A phenylalanine on a β-strand is the only aromatic residue at this site on the glycine cleavage system H protein from Basidiomycota. Around it lie valines, alanines and a scattering of acidic side chains.

Target sequence: MSLRALARPVAAALRAPRFTAAPRVAGVRFGSTTRFSKDHEWVTYDDATKIGVVGITDYAQKALGDVVFVELPQEGTEVEEGESIGAVESVKAASDIYAPVSGVVEAINEALGDQPSLLNKSPEQDGWLAKIKVSDEGQFLALLDAEAYKAHCEGA

The binder is a helical miniprotein of 68 residues.

Starting sequence: SLPAWYGTELYRNMRRAARFLREYFGDLVPDLDEYFREHVPDRASRREMRAALREWLREVRRRLEAAQ

Co-folded model of the target and the binder:
Amino acid sequence: MSLRALARPVAAALRAPRFTAAPRVAGVRFGSTTRFSKDHEWVTYDDATKIGVVGITDYAQKALGDVVFVELPQEGTEVEEGESIGAVESVKAASDIYAPVSGVVEAINEALGDQPSLLNKSPEQDGWLAKIKVSDEGQFLALLDAEAYKAHCEGA
Amino acid sequence: SLPAWYGTELYRNMRRAARFLREYFGDLVPDLDEYFREHVPDRASRREMRAALREWLREVRRRLEAAQ
């Protein structure tokens, strides 16, 4: 007597296959996408919320060296693409921060006031600068993708 | 009395920058409060304060280069 042949479960077919309802239900986006300015800012944009998180790249923090001061815009400030919105000062250099997209500043990373070295330690994660409610999504889409940004850094 | 800029969060962050530099470089770093009292009006704008800090940092960098 072999229960193996009789025990082949119909449920395996029901569990495995065909439930496209799980991934990517139509009209639902998951995750955020990241693009880059030629001025070495990154933007991680969530098109559901219209929030772009802005920071400096690892390339930029390496070129600056030890960061000692970060000036951030004020929350509620309306900014235009290409406008100087702040500054990063290091031991050896200064760099203005340019708005990579137009919008309204919804949040700033206040930890950078106390710990500006976060830009060196974690430029692309904990070292974020500001969150902008993006007013023109086309400006984000015109930014460099990762491959184009890498080529930009290498052609410098 | 203290200037209006002294109590601002902006100036407190600038003083933290000066303290970090002094911890590493000691007496090469000029006193920020003395510099600001000498060059920054009592009711300076944020832009004026930023310009003053940038000039102060330029002097720090000059001193660091001269000491090498």

All structures here are computed, and every effect on binding is a model's estimate rather than a measurement.

At the start, binder helix 1 lies across target Val68 and the phenylalanine, Phe69, and also reaches Val91, Gly113 and Asp114. Helix 3 meets Phe69 too, and presents arginines to target Glu71, Glu89 and Asp96. Each candidate is made from the incumbent, the best design so far, and compared with it.

## Candidate 1: N13L and R61M

With N13L and R61M together, predicted affinity falls sharply. In the incumbent, binder Asn13 rests against target Phe69 and Gly113, while binder Arg61 forms a salt bridge with target Glu89 and hydrogen-bonds to the backbone of Ser90, Val91 and Ala93. Methionine cannot reproduce that network, and leucine removes a polar amide. The candidate has no reliable modelled placement, and either mutation could be responsible. Neither is kept.

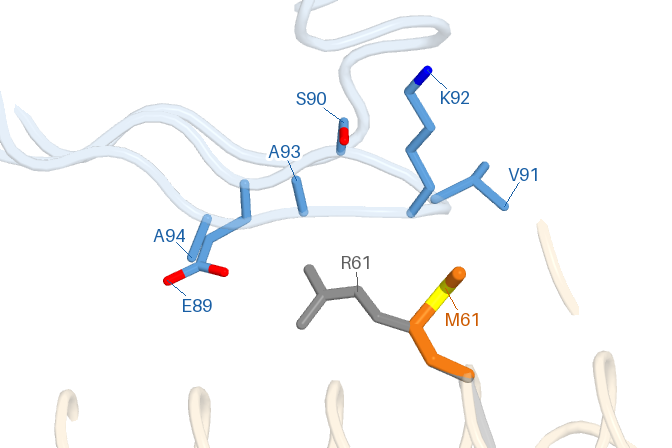
R61M, laid onto the earlier design's pose near target Glu89 and Ser90 to Ala94, with the old side chain gray, the new one orange and target residues blue. These views use one predicted model apiece and draw its polar contacts as dashes; the discussion ignores those that don't recur across predictions.

## Candidate 2: N13I

N13I alone brings a large fall in predicted affinity. Isoleucine might seem a natural partner for target Phe69, yet the binder no longer docks convincingly. Its β-branched shape may fit poorly beside target Gly113, or the position may need a polar group, which would also fit the result with leucine. Binder Asn13 stays.

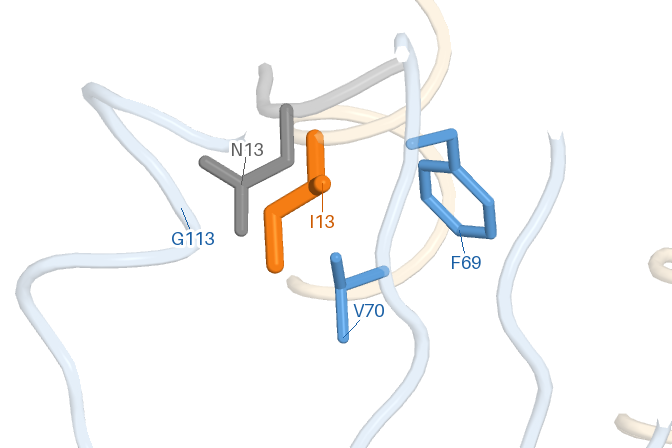
N13I beside target Phe69, Val70 and Gly113.

## Candidate 3: M14R and L64N

The pair M14R and L64N sends predicted affinity steeply down. Binder Met14 sits against target Phe69 in the incumbent, whereas binder Leu64 only grazes target Val91. Putting a charge into the methionine's nonpolar contact is a plausible cause, but the mutations are not separated and the modelled complex is too uncertain to interpret. The starting design remains the incumbent.

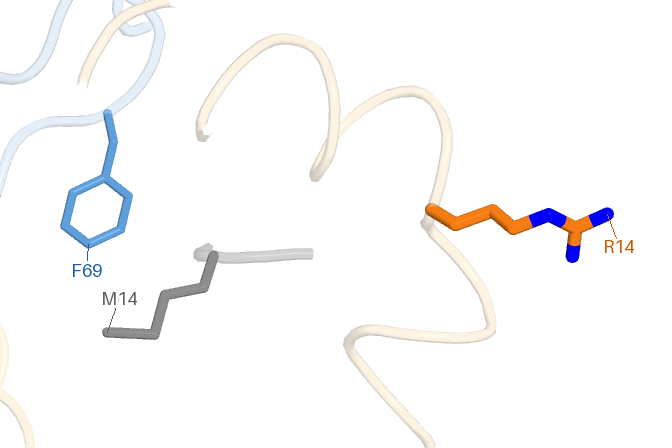
M14R, laid onto the earlier design's pose, with target Phe69.

## Candidate 4: F20R and R50L

When F20R is combined with R50L, predicted affinity rises greatly. Binder Arg50 gives up a salt bridge with target Glu71, but Leu50 still touches that residue and also meets Phe69. Binder Arg20 settles against target Val68, which Phe20 only brushed.

Elsewhere, binder Leu21 reaches target Val91 and binder Tyr24 hydrogen-bonds to target Asp66. Binder Arg54 loses its bridge to target Glu89, and binder Arg61 its bond to the Val91 backbone. Added nonpolar cover for Phe69 is an appealing explanation, though neither mutation can be credited alone. Both pass into the new incumbent.

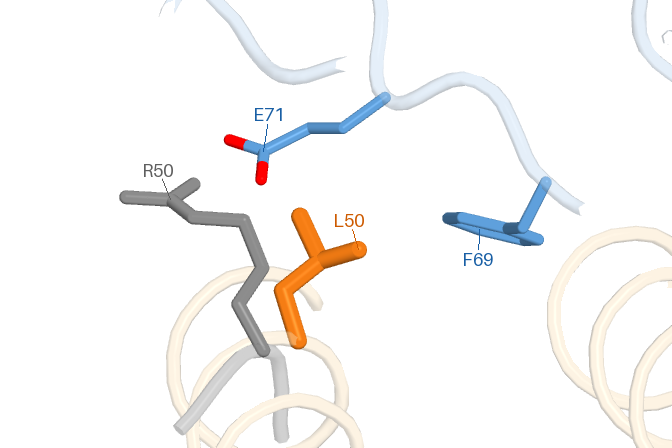
R50L with target Phe69 and Glu71.

## Candidate 5: R20Y

R20Y follows, and predicted affinity rises. Binder Tyr20 keeps the contact with target Val68 and adds a hydrogen bond to Asp66. Binder Tyr24 lets go of that aspartate, binder Ala17 loses touch with target Phe69, and binder Arg54 regains its bridge to target Glu89. Tyrosine may suit this spot by offering a ring to the valine and a hydroxyl, absent from the original phenylalanine, to the acid. Tyr20 is carried forward.

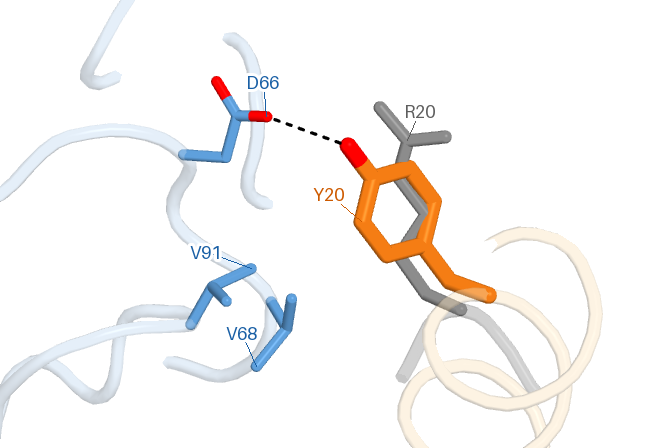
R20Y among target Asp66, Val68 and Val91.

## Candidate 6: R16N and R46P

R16N and R46P leave predicted affinity about level. Binder Arg16 loses its salt bridge with target Asp114 and its bond to the Gly113 backbone. Binder Arg46 loses its bond to the backbone of target Leu72 and its contact with Gln74. Neither replacement holds a lasting contact, but new bridges join binder Arg12 to target Asp114 and binder Arg54 to target Glu71, perhaps compensating. The incumbent stands.

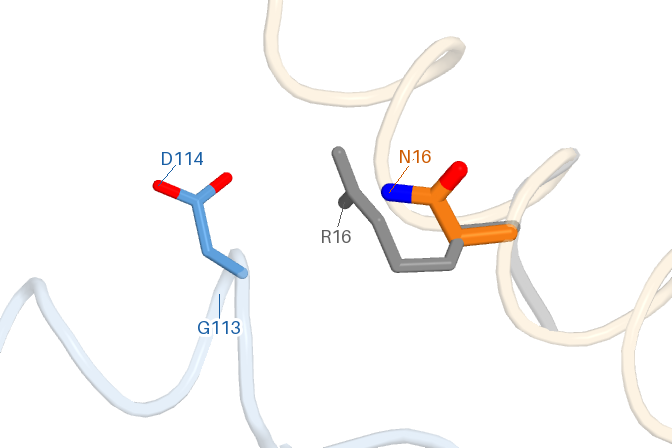
R16N near target Gly113 and Asp114.

## Candidate 7: N13I and L57I

Pairing N13I with L57I makes predicted affinity fall heavily. The incumbent has Asn13 against target Phe69 and Gly113, and Leu57 against target Glu89; the candidate yields no trustworthy arrangement to compare. Since N13I alone is enough for a large fall in the starting design, this says little about isoleucine at binder position 57. Both mutations are dropped.

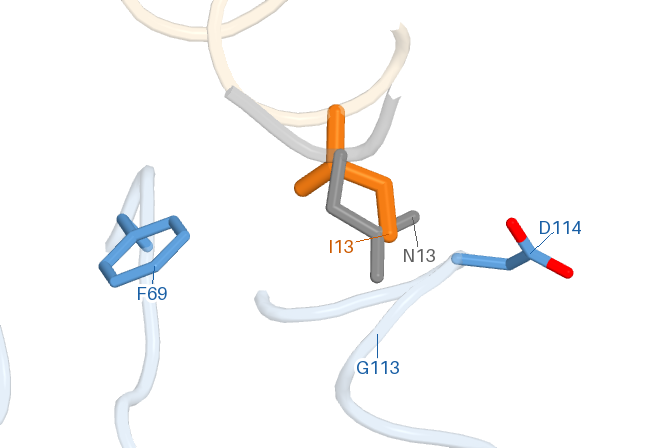
N13I with target Phe69, Gly113 and Asp114.

## Candidate 8: N13Q and Y24R

With N13Q and Y24R, predicted affinity rises. Binder Tyr24 has no stable partner in the incumbent, whereas Arg24 forms a salt bridge with target Asp66. Binder Gln13 stays against target Gly113 but leaves Phe69. Nearby, binder Arg12 pairs with target Asp114, and binder Glu9 comes close to that same negative charge. Binder Arg16 loses its bond to the Gly113 backbone, and binder Leu21 its contact with target Val91.

The new charge pair at Asp66 may supply the gain while glutamine preserves an amide at position 13, but their shares are unknown. This candidate becomes the incumbent.

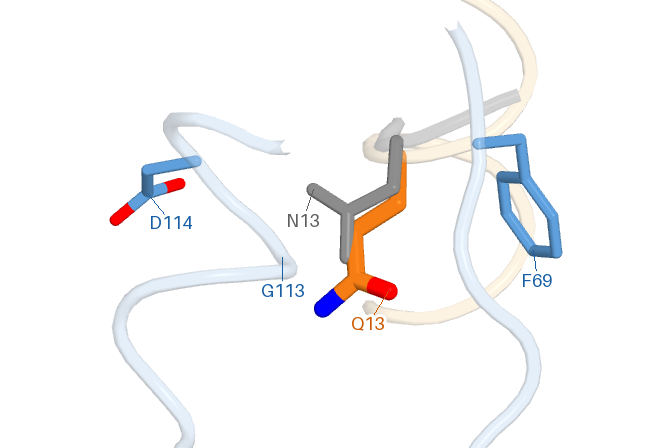
N13Q with target Phe69, Gly113 and Asp114.

## Candidate 9: E9Q and A17E

E9Q and A17E produce a steep fall in predicted affinity. The first removes a binder charge near target Asp114, while the second puts a larger, charged side chain where binder Ala17 lies against target Val68. No dependable complex emerges. Crowding a carboxylate against valine seems the likelier problem, although the pair does not isolate it. Neither is retained.

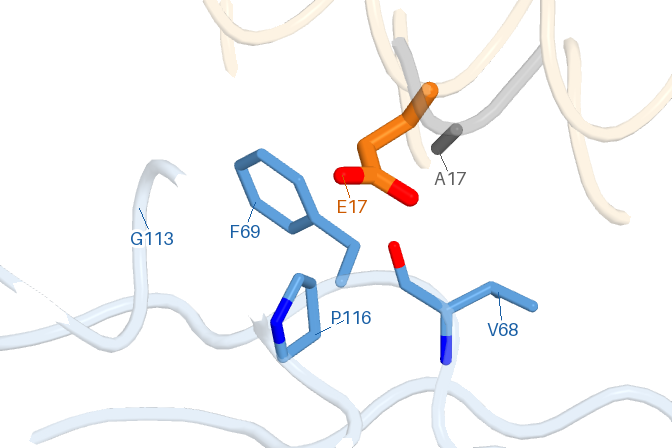
A17E among target Val68, Phe69, Gly113 and Pro116.

## Candidate 10: R61W

After R61W, predicted affinity falls far below the incumbent's. Binder Trp61 still leans on target Val91 and Lys92, but the salt bridge to Glu89 and the backbone bonds to Ser90, Val91 and Ala93 disappear. Binder Phe25 also parts from Val91. This stretch of the target appears to need arginine's charge and spread of hydrogen-bond donors, which neither tryptophan nor methionine offers. Arg61 stays.

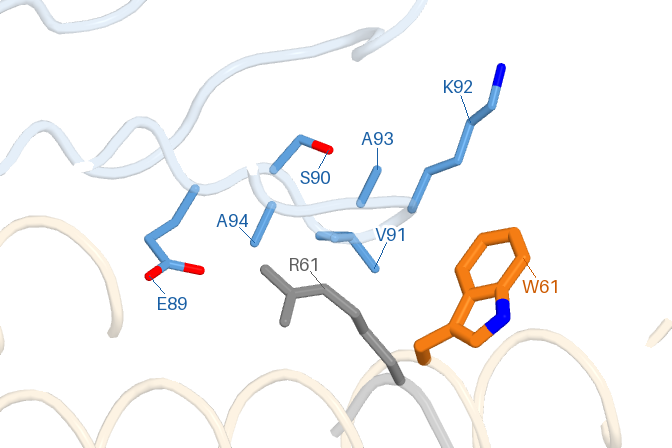
R61W beside target Glu89 and Ser90 to Ala94.

## Candidate 11: L53F and R54K

Under L53F and R54K, predicted affinity is essentially unchanged. Binder Phe53 contacts target Phe69 as leucine does, and binder Leu10 and Gln13 now touch that ring too. Binder Lys54 trades arginine's bridges to target Glu89 and Asp96 for a bridge to Glu71. Each position keeps its chemical character, which may explain the tolerance. The incumbent is kept.

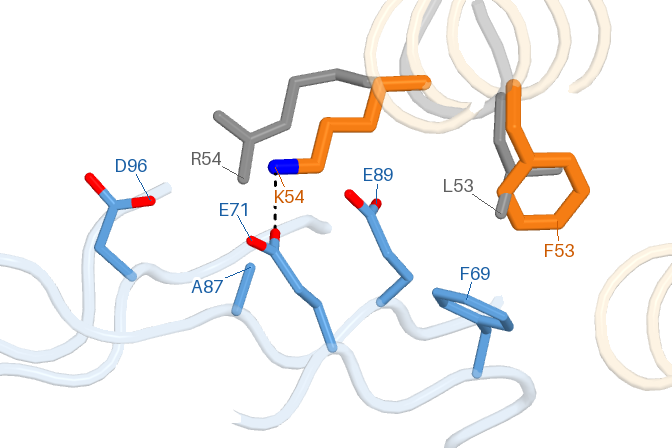
R54K and L53F with target Phe69, Glu71, Glu89 and Asp96.

## Candidate 12: R54K and L57F

R54K comes with L57F, and predicted affinity holds roughly steady. Here binder Lys54 only skims the target's acidic residues. Binder Phe57 keeps leucine's contact with target Glu89 and extends to Val68 and Phe69. Binder Ala17 also meets Phe69, while binder Arg61 loses its bond to the backbone of target Val91. Broader packing may offset the missing salt bridges. Neither mutation is adopted.

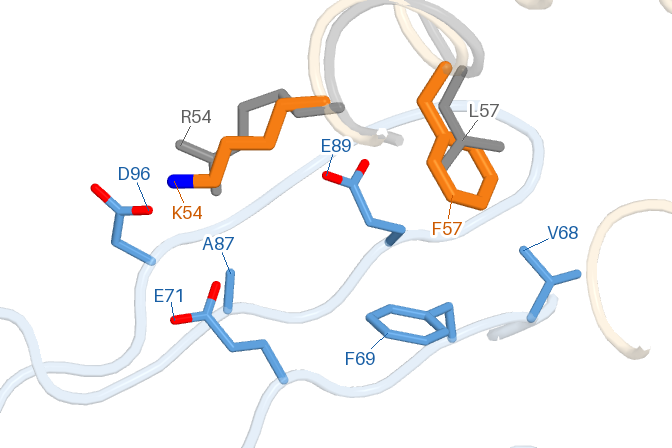
R54K and L57F with target Val68, Phe69, Glu71, Glu89 and Asp96.

## Candidate 13: E9P

E9P hardly moves predicted affinity. Binder Pro9 makes no lasting contact, so the like-charge approach to target Asp114 goes, but so does binder Arg12's bridge to that residue. Binder Gln13 gains contact with target Phe69 and a bond to the Val70 backbone. These shifts may cancel, or may simply matter little. Glu9 remains.

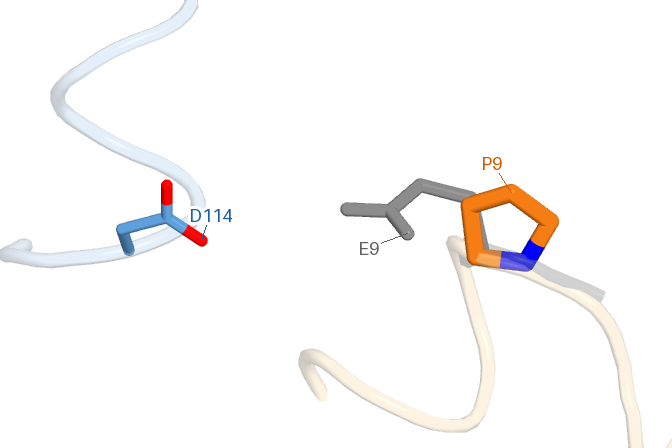
E9P near target Asp114.

## Candidate 14: R54N

With R54N alone, predicted affinity falls sharply. Binder Arg54 bridges target Glu89 and Asp96 in the incumbent, and with short, neutral asparagine the binder's placement becomes uncertain. Lysine is tolerated in both paired candidates, even without firm bridges, so a long, positive side chain near these acids may matter more than any particular pairing. Arg54 is retained.

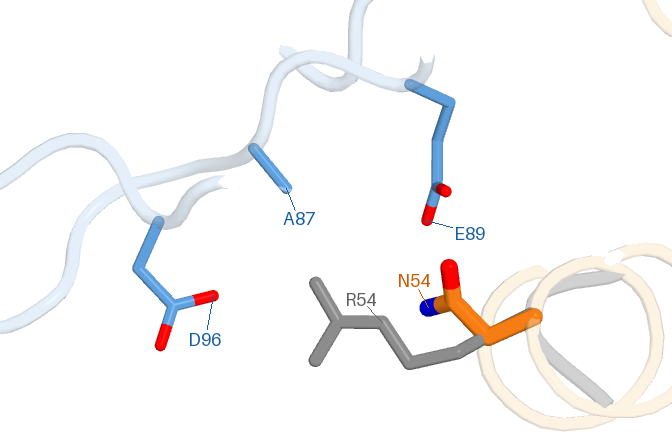
R54N, laid onto the earlier design's pose, with target Ala87, Glu89 and Asp96.

## Candidate 15: R12K and L64I

R12K and L64I give about the same predicted affinity as the incumbent. Binder Lys12 does not maintain arginine's bridge to target Asp114, and binder Ile64 loses leucine's faint touch on target Val91. Both contacts look dispensable, the former perhaps because binder Arg16 already pairs with Asp114. The mutations are set aside.

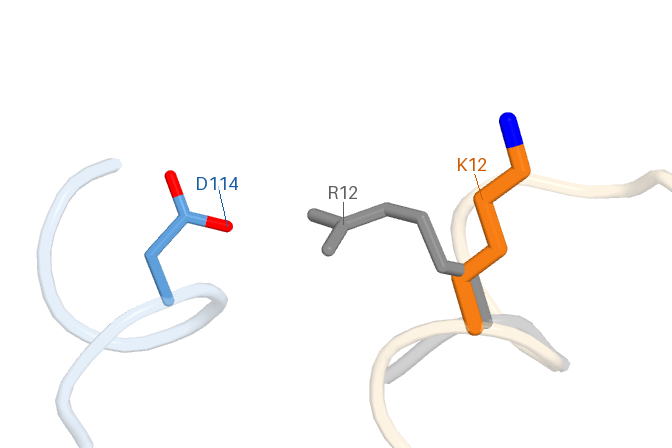
R12K near target Asp114.

## Candidate 16: R46Q

For R46Q, predicted affinity stays roughly flat. Binder Gln46 loses the bond to the backbone of target Leu72 and scarcely reaches Gln74, while binder Arg61 drops its backbone bond to target Val91. Together with the earlier proline variant, this suggests that position 46 contributes little. The incumbent is unchanged.

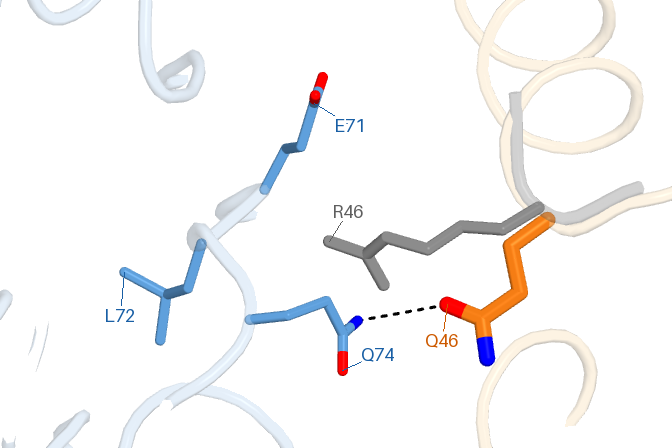
R46Q with target Glu71, Leu72 and Gln74.

## Candidate 17: L57Y

L57Y causes a large fall in predicted affinity. Binder Tyr57 keeps the contact with target Glu89 and reaches Val68, but binder Ala17 and Leu21 both lose that valine, with Ala17 shifting to target Phe69. Binder Arg54 also loses its bridge to Glu89. Phenylalanine is tolerated here alongside R54K, so the difficulty may lie in accommodating the hydroxyl more than the ring. Leu57 stays.

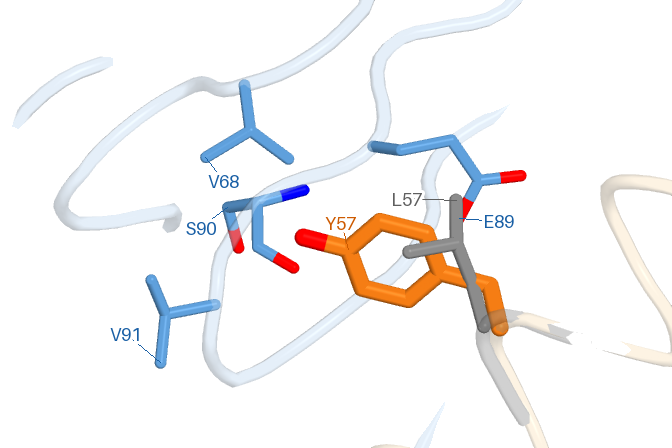
L57Y among target Val68, Glu89, Ser90 and Val91.

## The best design and what the target favors

Candidate 8 ranks best overall, with predicted affinity far above the start. It carries N13Q, F20Y, Y24R and R50L.

Final sequence: SLPAWYGTELYRQMRRAARYLRERFGDLVPDLDEYFREHVPDRASRREMLAALREWLREVRRRLEAAQ

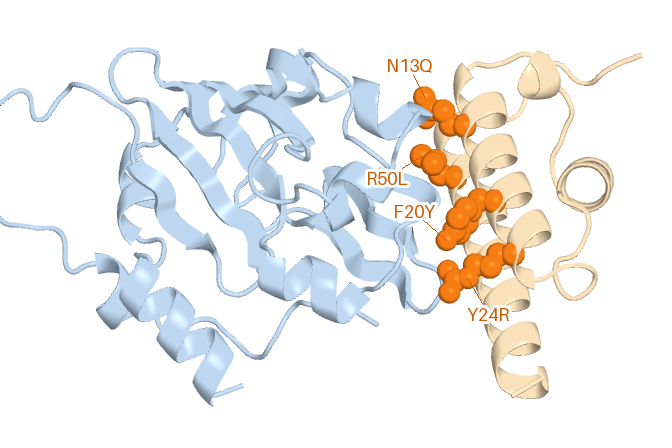
The whole final complex, with the target pale blue, the binder pale orange and the side chains that differ from the start as orange spheres.

The predictions favor a nonpolar center, with binder Met14, Leu50 and Leu53 around target Phe69, and binder Ala17, Tyr20 and Leu21 over target Val68. Tyrosine outranks arginine at position 20, although its hydrogen bond to target Asp66 does not persist in the final model.

Around that center, they favor positive side chains facing the target's acids: arginine at binder position 61 for Glu89 and the adjoining backbone, arginine or possibly lysine at 54 near Glu89 and Asp96, and probably arginine at 24 for Asp66. Binder position 13 does best with an amide, and 57 with leucine or possibly phenylalanine. Positions 9, 12, 16, 46 and 64 each accept some change with little predicted effect.

The models argue against isoleucine at binder position 13, asparagine at 54, tyrosine at 57 and tryptophan at 61. Less certainly, because the evidence comes from paired mutations, they also disfavor charges at 14 and 17, where the binder meets target Phe69 and Val68.